User: What is the target, and where is the binder meant to sit?

Model: The target is a Streptomyces protein of the pyridoxamine 5'-phosphate oxidase family. The site consists mostly of beta strands, with a few loop residues, and mixes hydrophobic and charged side chains. All structures and outcomes here are computed, not measured in an experiment.

User: These are the sequences.

Target: MYQNGAFRALDRQESLRLLAKAPVGRVVYTRQALPAVLPVNFSLDTDTSVLLCTSPDSDLVRAIDGGVVAFEADEFHAATRSGWSVVVTGRAAVVTDQAEHERLSRDGPTSWMPLPGAVFVRIESEIVTGRELDGARGYP

Starting minibinder, 72 residues: SSVEEKMEELGEEFGEKAYLQAAAVYQAGLLSDRIFAFFSGDEDEEEIEEEAEEFFEKAAELIRKNFEEENS

Computed backbone of the complex, before any changes:
Amino acid sequence: MYQNGAFRALDRQESLRLLAKAPVGRVVYTRQALPAVLPVNFSLDTDTSVLLCTSPDSDLVRAIDGGVVAFEADEFHAATRSGWSVVVTGRAAVVTDQAEHERLSRDGPTSWMPLPGAVFVRIESEIVTGRELDGARGYP
Amino acid sequence: SSVEEKMEELGEEFGEKAYLQAAAVYQAGLLSDRIFAFFSGDEDEEEIEEEAEEFFEKAAELIRKNFEEENS
Repeated sequence: MYQNGAFRALDRQESLRLLAKAPVGRVVYTRQALPAVLPVNFSLDTDTSVLLCTSPDSDLVRAIDGGVVAFEADEFHAATRSGWSVVVTGRAAVVTDQAEHERLSRDGPTSWMPLPGAVFVRIESEIVTGRELDGARGYP
Repeated sequence: SSVEEKMEELGEEFGEKAYLQAAAVYQAGLLSDRIFAFFSGDEDEEEIEEEAEEFFEKAAELIRKNFEEENS
């Protein structure tokens, strides 16, 4: 494995701290035998699972309940050519417990676009892989 | 073993759904590695694939465990 002096691998705690700063990520999953990418608003729950909201009619809801998915978020700064990317890989399930749904309706992520009848999906943070790029090194 | 062999093993043992989950997760790992290789100026394809393979070994084990629980 090769690591450039301009970037480094992050541990779990560093990765989750960065992830908590981003309001948008993307779920990578399988839809009808093809890879699909869906941008979503998300937040981290207190147990470090990723909580996202989406339409009840979304293909995501039908495709990923109970399966393993990847979720990615990043932030890059053009001026400093620096940034980070974090991938969370884990089991994903629609939140069906009524008490949890009510809690998330009050305190969970909300979509930037109106989303009537939103459902919540929880992705367990089973594998967390993070990388950080220090753009000051090696660029003008 | 190679990523392809692991995907095929998952498919043979647990069916097409497991194979396709593995493929999607692997592509997510590759995308992250390619983004960083591009910005660092290090676009060595072998290194990108090696890093994605290391990630995938962990992800494949999680997928296997999840399907084993579904079949129990």

Each variant is made from the best design so far, the parent, and compared with it. What does changing the binder's aspartate 33 to tyrosine do?

Model: It ranks about the same. The starting design has no reliably predicted placement on the target, so there are no old contacts to compare. The tyrosine, in helix 2, lies against target Arg131, but brings no clear gain and is not kept.

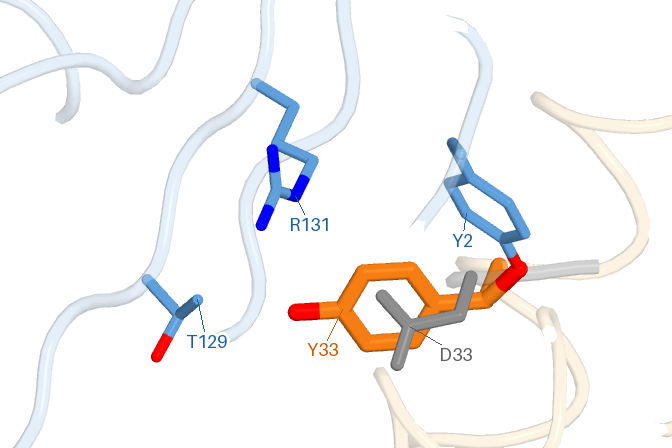
Aspartate 33 to tyrosine, with the old side chain in gray, the new one in orange, and target Tyr2, Thr129 and Arg131 in blue. Throughout, dashed lines are the polar contacts of just the one model drawn; the text goes by what most predictions agree on, which may be fewer bonds.

User: What about glutamate 50 to lysine?

Model: Affinity is expected to stay much the same. The replacement reverses a charge on helix 3, and the binder's placement is uncertain both before and after.

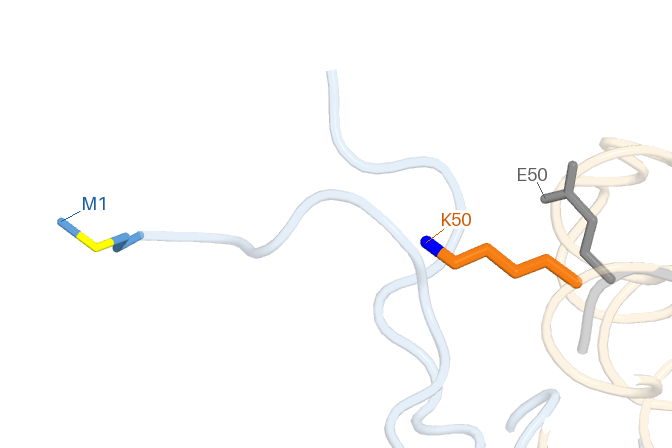
Glutamate 50 to lysine, shown with target Met1.

User: And aspartate 33 to glutamate?

Model: This is computed to be roughly neutral. The longer acid forms a salt bridge with target Arg131. The charges suit each other, yet, as with tyrosine, reaching that arginine seems insufficient to improve this parent.

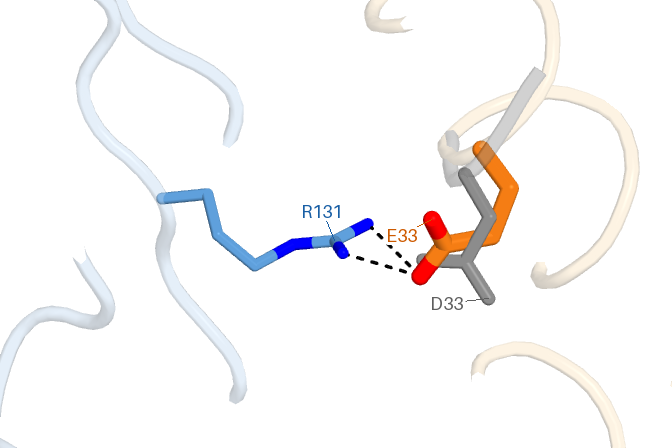
Aspartate 33 to glutamate, shown with target Arg131.

User: How does glutamate 50 to glutamine fare?

Model: It ranks about level with the parent. The amide removes the charge while keeping a similar size, and no dependable binding arrangement emerges. Neither reversing nor removing this charge makes an evident difference.

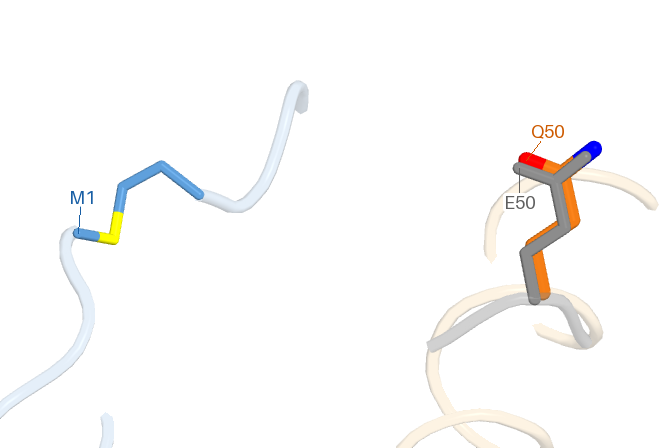
Glutamate 50 to glutamine, with target Met1.

User: What happens with phenylalanine 55 to glutamine?

Model: Little change in affinity is predicted, so the starting design remains the parent. An aromatic ring on helix 3 becomes a polar amide, but neither version docks convincingly, which leaves no contacts to interpret.

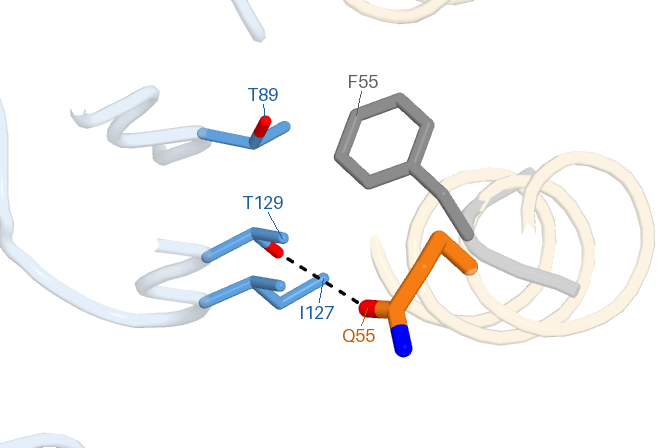
Phenylalanine 55 to glutamine, with target Thr89, Ile127 and Thr129.

User: And phenylalanine 36 to methionine?

Model: This replacement is expected to enhance affinity greatly, and the variant becomes the parent. Where the phenylalanine had no defined placement, Met36 on helix 2 nestles among target Phe7, Phe76, Trp84, Ser85, Arg131, Glu132 and Leu133. Methionine is hydrophobic but unbranched and flexible, so it probably adapts to a pocket that fits a rigid ring poorly.

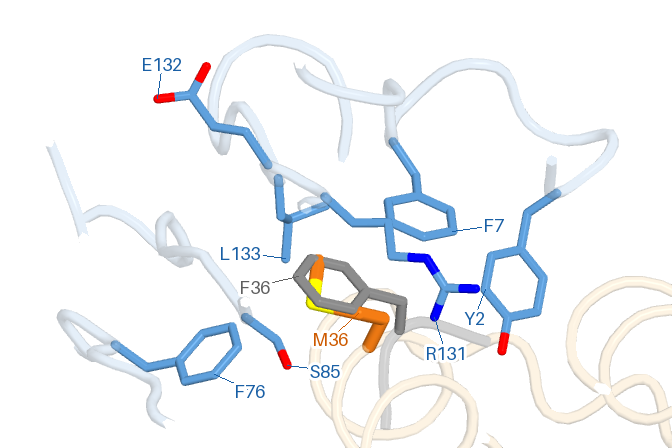
Phenylalanine 36 to methionine, with target residues including Phe7, Phe76, Ser85, Arg131 and Leu133.

User: With Met36 in place, what does glutamine 21 to phenylalanine do?

Model: It ranks far worse. In the parent, Gln21 on helix 2 rests against target Gly67 and Val68 and hydrogen bonds to the Val68 backbone. With phenylalanine, the binder can no longer be placed reliably. The ring cannot supply that hydrogen bond, and its bulk may also be awkward so near the target's main chain.

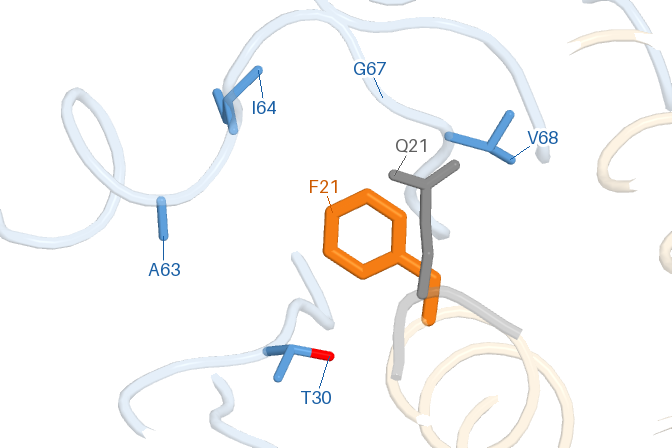
Glutamine 21 to phenylalanine, with target residues including Thr30, Gly67 and Val68.

User: What about alanine 24 to lysine?

Model: That is computed to be strongly unfavorable. Ala24 on helix 2 sits against target Val28 and Tyr29. Lysine keeps both and reaches Thr30, but the binder's Leu20 loses its backbone hydrogen bond to Thr30 and its packing against target Thr30 and Ala33. The long side chain appears to push the neighboring helical turn away.

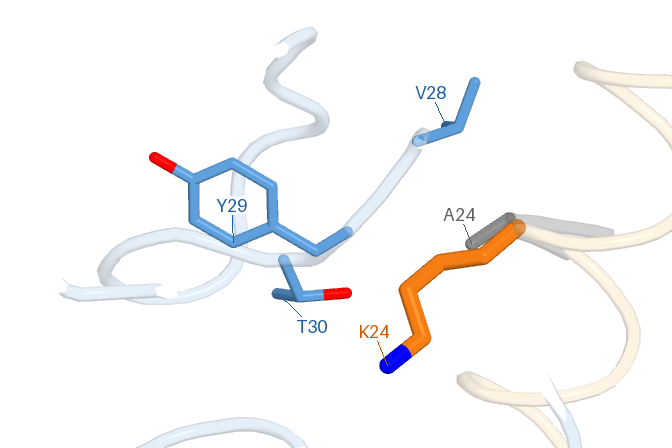
Alanine 24 to lysine, with target Val28, Tyr29 and Thr30.

User: How does phenylalanine 39 to leucine compare?

Model: A large reduction in affinity is expected. Either side chain at this helix 2 position touches target Phe76, though leucine may cover the ring less well than another aromatic does. Elsewhere, binder Val25 shifts from target Ala70 to Thr89, binder Asp42 loses its hydrogen bond to target Asn4, and binder Phe55 leaves target Thr129, suggesting a wider change in fit.

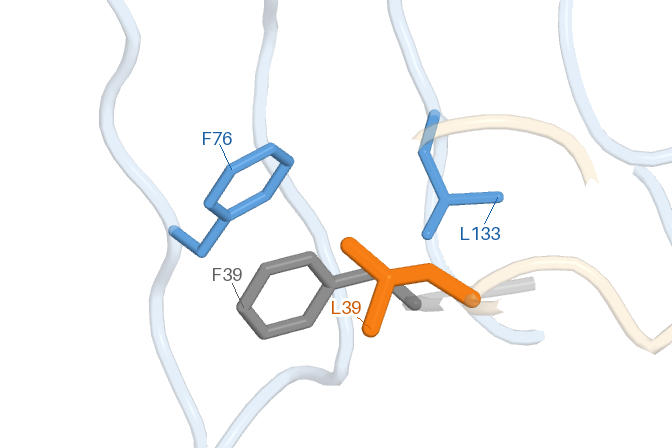
Phenylalanine 39 to leucine, with target Phe76 and Leu133.

User: And isoleucine 48 to proline?

Model: The variant ranks much worse, although neither residue makes a lasting contact with the target. Proline lacks the backbone amide hydrogen that a helix uses, so it probably distorts helix 3 and disturbs helix 2 in turn. Consistent with that, binder Ile35 and Met36 both lose target Phe76, and binder Val25 moves from target Ala70 to Thr89.

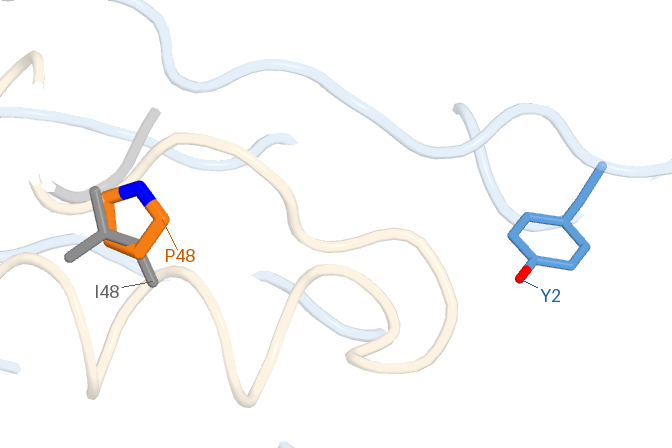
Isoleucine 48 to proline, with target Tyr2.

User: What does glutamine 21 to methionine give?

Model: It is expected to reduce affinity. Methionine preserves the packing against target Gly67 and Val68 but gives up the backbone hydrogen bond. Binder Leu62 gains contact with target Gly90, while binder Asp42 loses its bond to target Asn4. Both replacements of Gln21 remove its amide and both do harm, which suggests that this polar group matters.

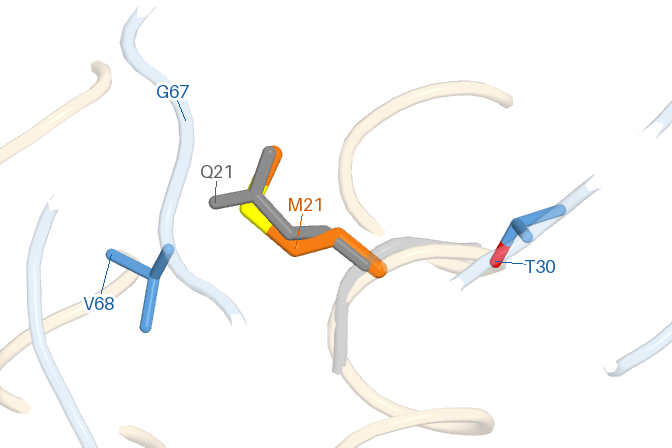
Glutamine 21 to methionine, with target Thr30, Gly67 and Val68.

User: What about isoleucine 63 to arginine?

Model: This is computed to be highly unfavorable. Ile63 on helix 3 leans on target Val68, and with arginine the predicted complex becomes uncertain. A long, charged side chain is likely a poor substitute in a compact hydrophobic contact.

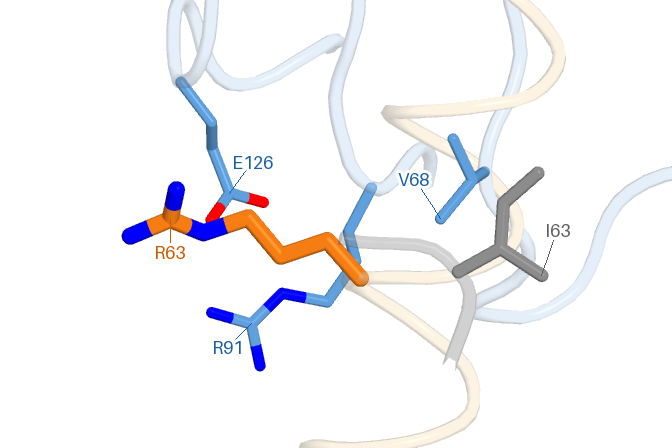
Isoleucine 63 to arginine, with the variant laid onto the parent's pose and target Val68, Arg91 and Glu126 drawn.

User: And alanine 59 to tryptophan?

Model: It ranks far below the parent. Ala59 on helix 3 only grazes target Thr89 and Ile127, and the tryptophan variant has no trustworthy placement. Light contact need not mean spare room, and the gap is probably too narrow for an indole ring.

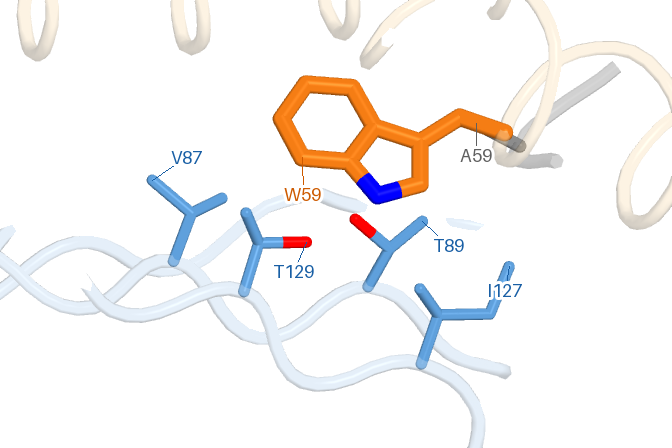
Alanine 59 to tryptophan, with target Val87, Thr89, Ile127 and Thr129.

User: How does glutamate 51 to aspartate do?

Model: Predicted affinity is essentially unchanged, and the parent stays. Both acids form a salt bridge from helix 3 to target Arg131, so the shorter reach seems adequate. The bond from binder Asp42 to target Asn4 disappears here too, suggesting that its loss alone costs little.

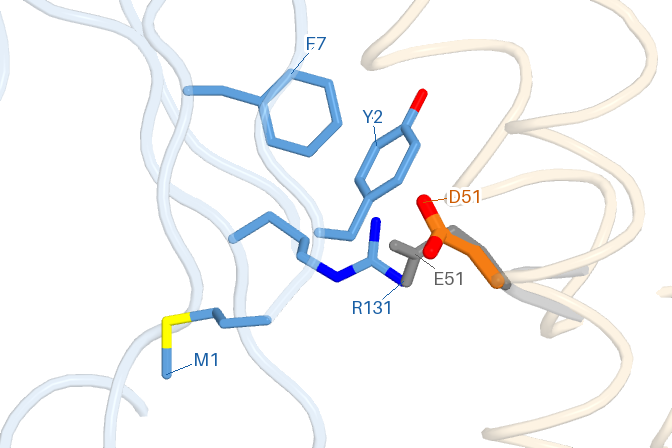
Glutamate 51 to aspartate, with target Met1, Tyr2, Phe7 and Arg131.

User: What happens with alanine 28 to tyrosine?

Model: Affinity is expected to fall sharply. The methyl group of Ala28 on helix 2 meets target Val28, whereas tyrosine leaves the binder without a well-defined position. As at Ala24, the helix probably lies too close to the target's strands to admit a large side chain.

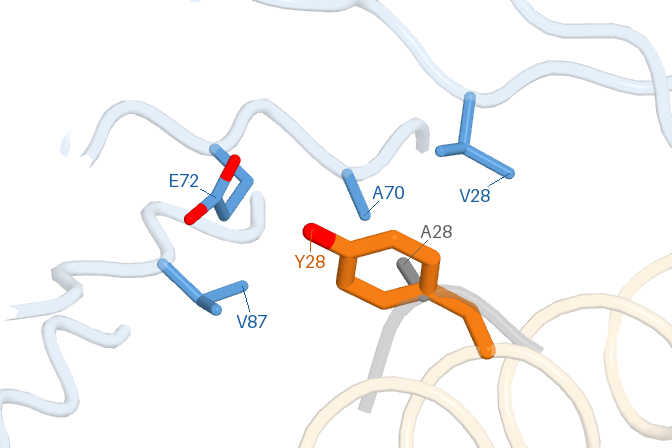
Alanine 28 to tyrosine, with target Val28, Ala70, Glu72 and Val87.

User: And leucine 62 to tyrosine?

Model: That replacement is computed to be unfavorable. Leu62 on helix 3 contacts target Val68, Thr89, Glu126 and Ile127, and tyrosine exchanges Thr89 for Gly90. Binder Asn66 switches its hydrogen bond from the backbone of target Gly66 to Arg91, binder Val25 trades target Ala70 for Thr89, and binder Asp42 loses its bond to target Asn4. The larger ring seems to force a less suitable fit on the surrounding interface.

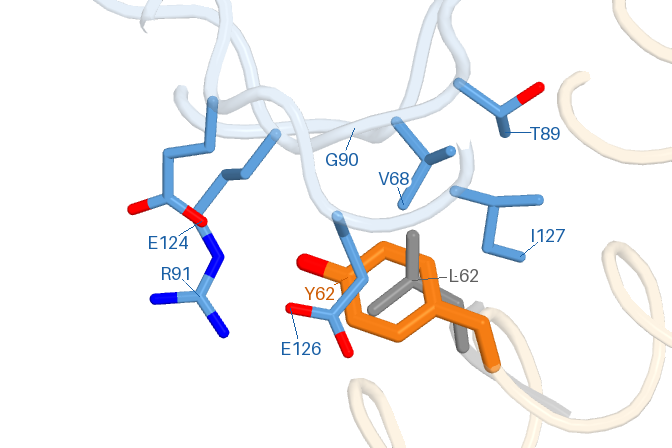
Leucine 62 to tyrosine, with target residues including Val68, Thr89, Gly90, Glu126 and Ile127.

User: What does isoleucine 35 to valine do?

Model: It ranks worse. Both residues touch target Phe76 from helix 2, but valine is a carbon smaller and may fill the space less completely. Binder Ser40 gains contact with target Leu133, and binder Asp42 again loses its bond to target Asn4.

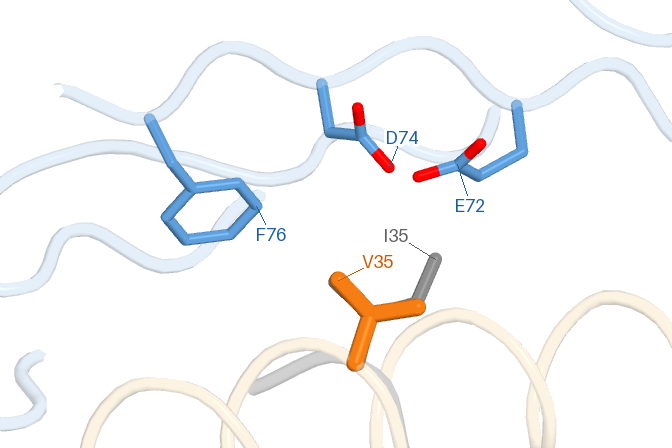
Isoleucine 35 to valine, with target Glu72, Asp74 and Phe76.

User: And isoleucine 35 to leucine?

Model: This is expected to enhance affinity, and the variant becomes the parent. Leucine also touches target Phe76, and the bond from binder Asp42 to target Asn4 is lost, so the contacts alone do not explain the gain. Leucine branches farther from the backbone than isoleucine or valine and favors helices more, which may improve the fit or steady helix 2.

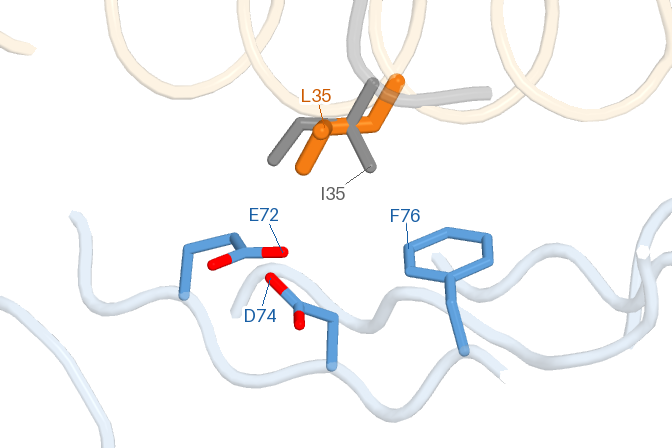
Isoleucine 35 to leucine, with target Glu72, Asp74 and Phe76.

User: Which design is best overall?

Model: The one carrying phenylalanine 36 to methionine and isoleucine 35 to leucine. It ranks far better than the start, and its interface is predicted with confidence.

Its sequence is: SSVEEKMEELGEEFGEKAYLQAAAVYQAGLLSDRLMAFFSGDEDEEEIEEEAEEFFEKAAELIRKNFEEENS

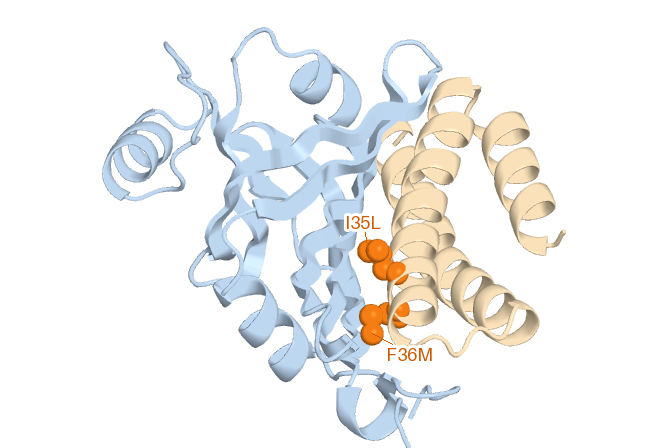
The whole final complex, with the target in pale blue, the binder in pale orange and the side chains that differ from the start as orange spheres.

User: What does this target want from a binder?

Model: The predictions favor a hydrophobic cluster on helix 2 around target Phe76. Flexible Met36 gives the largest gain and also reaches target Phe7 and Leu133. Beside it, binder position 35 prefers leucine to isoleucine, and isoleucine to valine, while position 39 does much better with phenylalanine than with leucine. Side chain shape seems to count as well as hydrophobicity.

A second patch centers on target Val68. There the predictions favor binder Gln21, whose amide bonds to the target backbone, and aliphatic Leu62 and Ile63, with Val25 and Asn66 also in contact. Where the helices appear to run close to the strands, at binder positions 24, 28 and 59, alanine is preferred to the large residues tried.

Acidic side chains complement the target's arginines in the final model: binder Asp33 and Glu51 pair with Arg131, and binder Glu69 with Arg91. Either acid serves at position 51. The neutral results at binder positions 33, 50 and 55 come from a parent with no settled placement, so they may not hold in the final design, where Phe55 rests on target Val87.

The predictions argue against adding bulk at those alanines, removing the amide at 21, returning to phenylalanine at 36, or placing tyrosine at 62 or arginine at 63. They also disfavor proline within helix 3, even at a position that makes no steady contact with the target.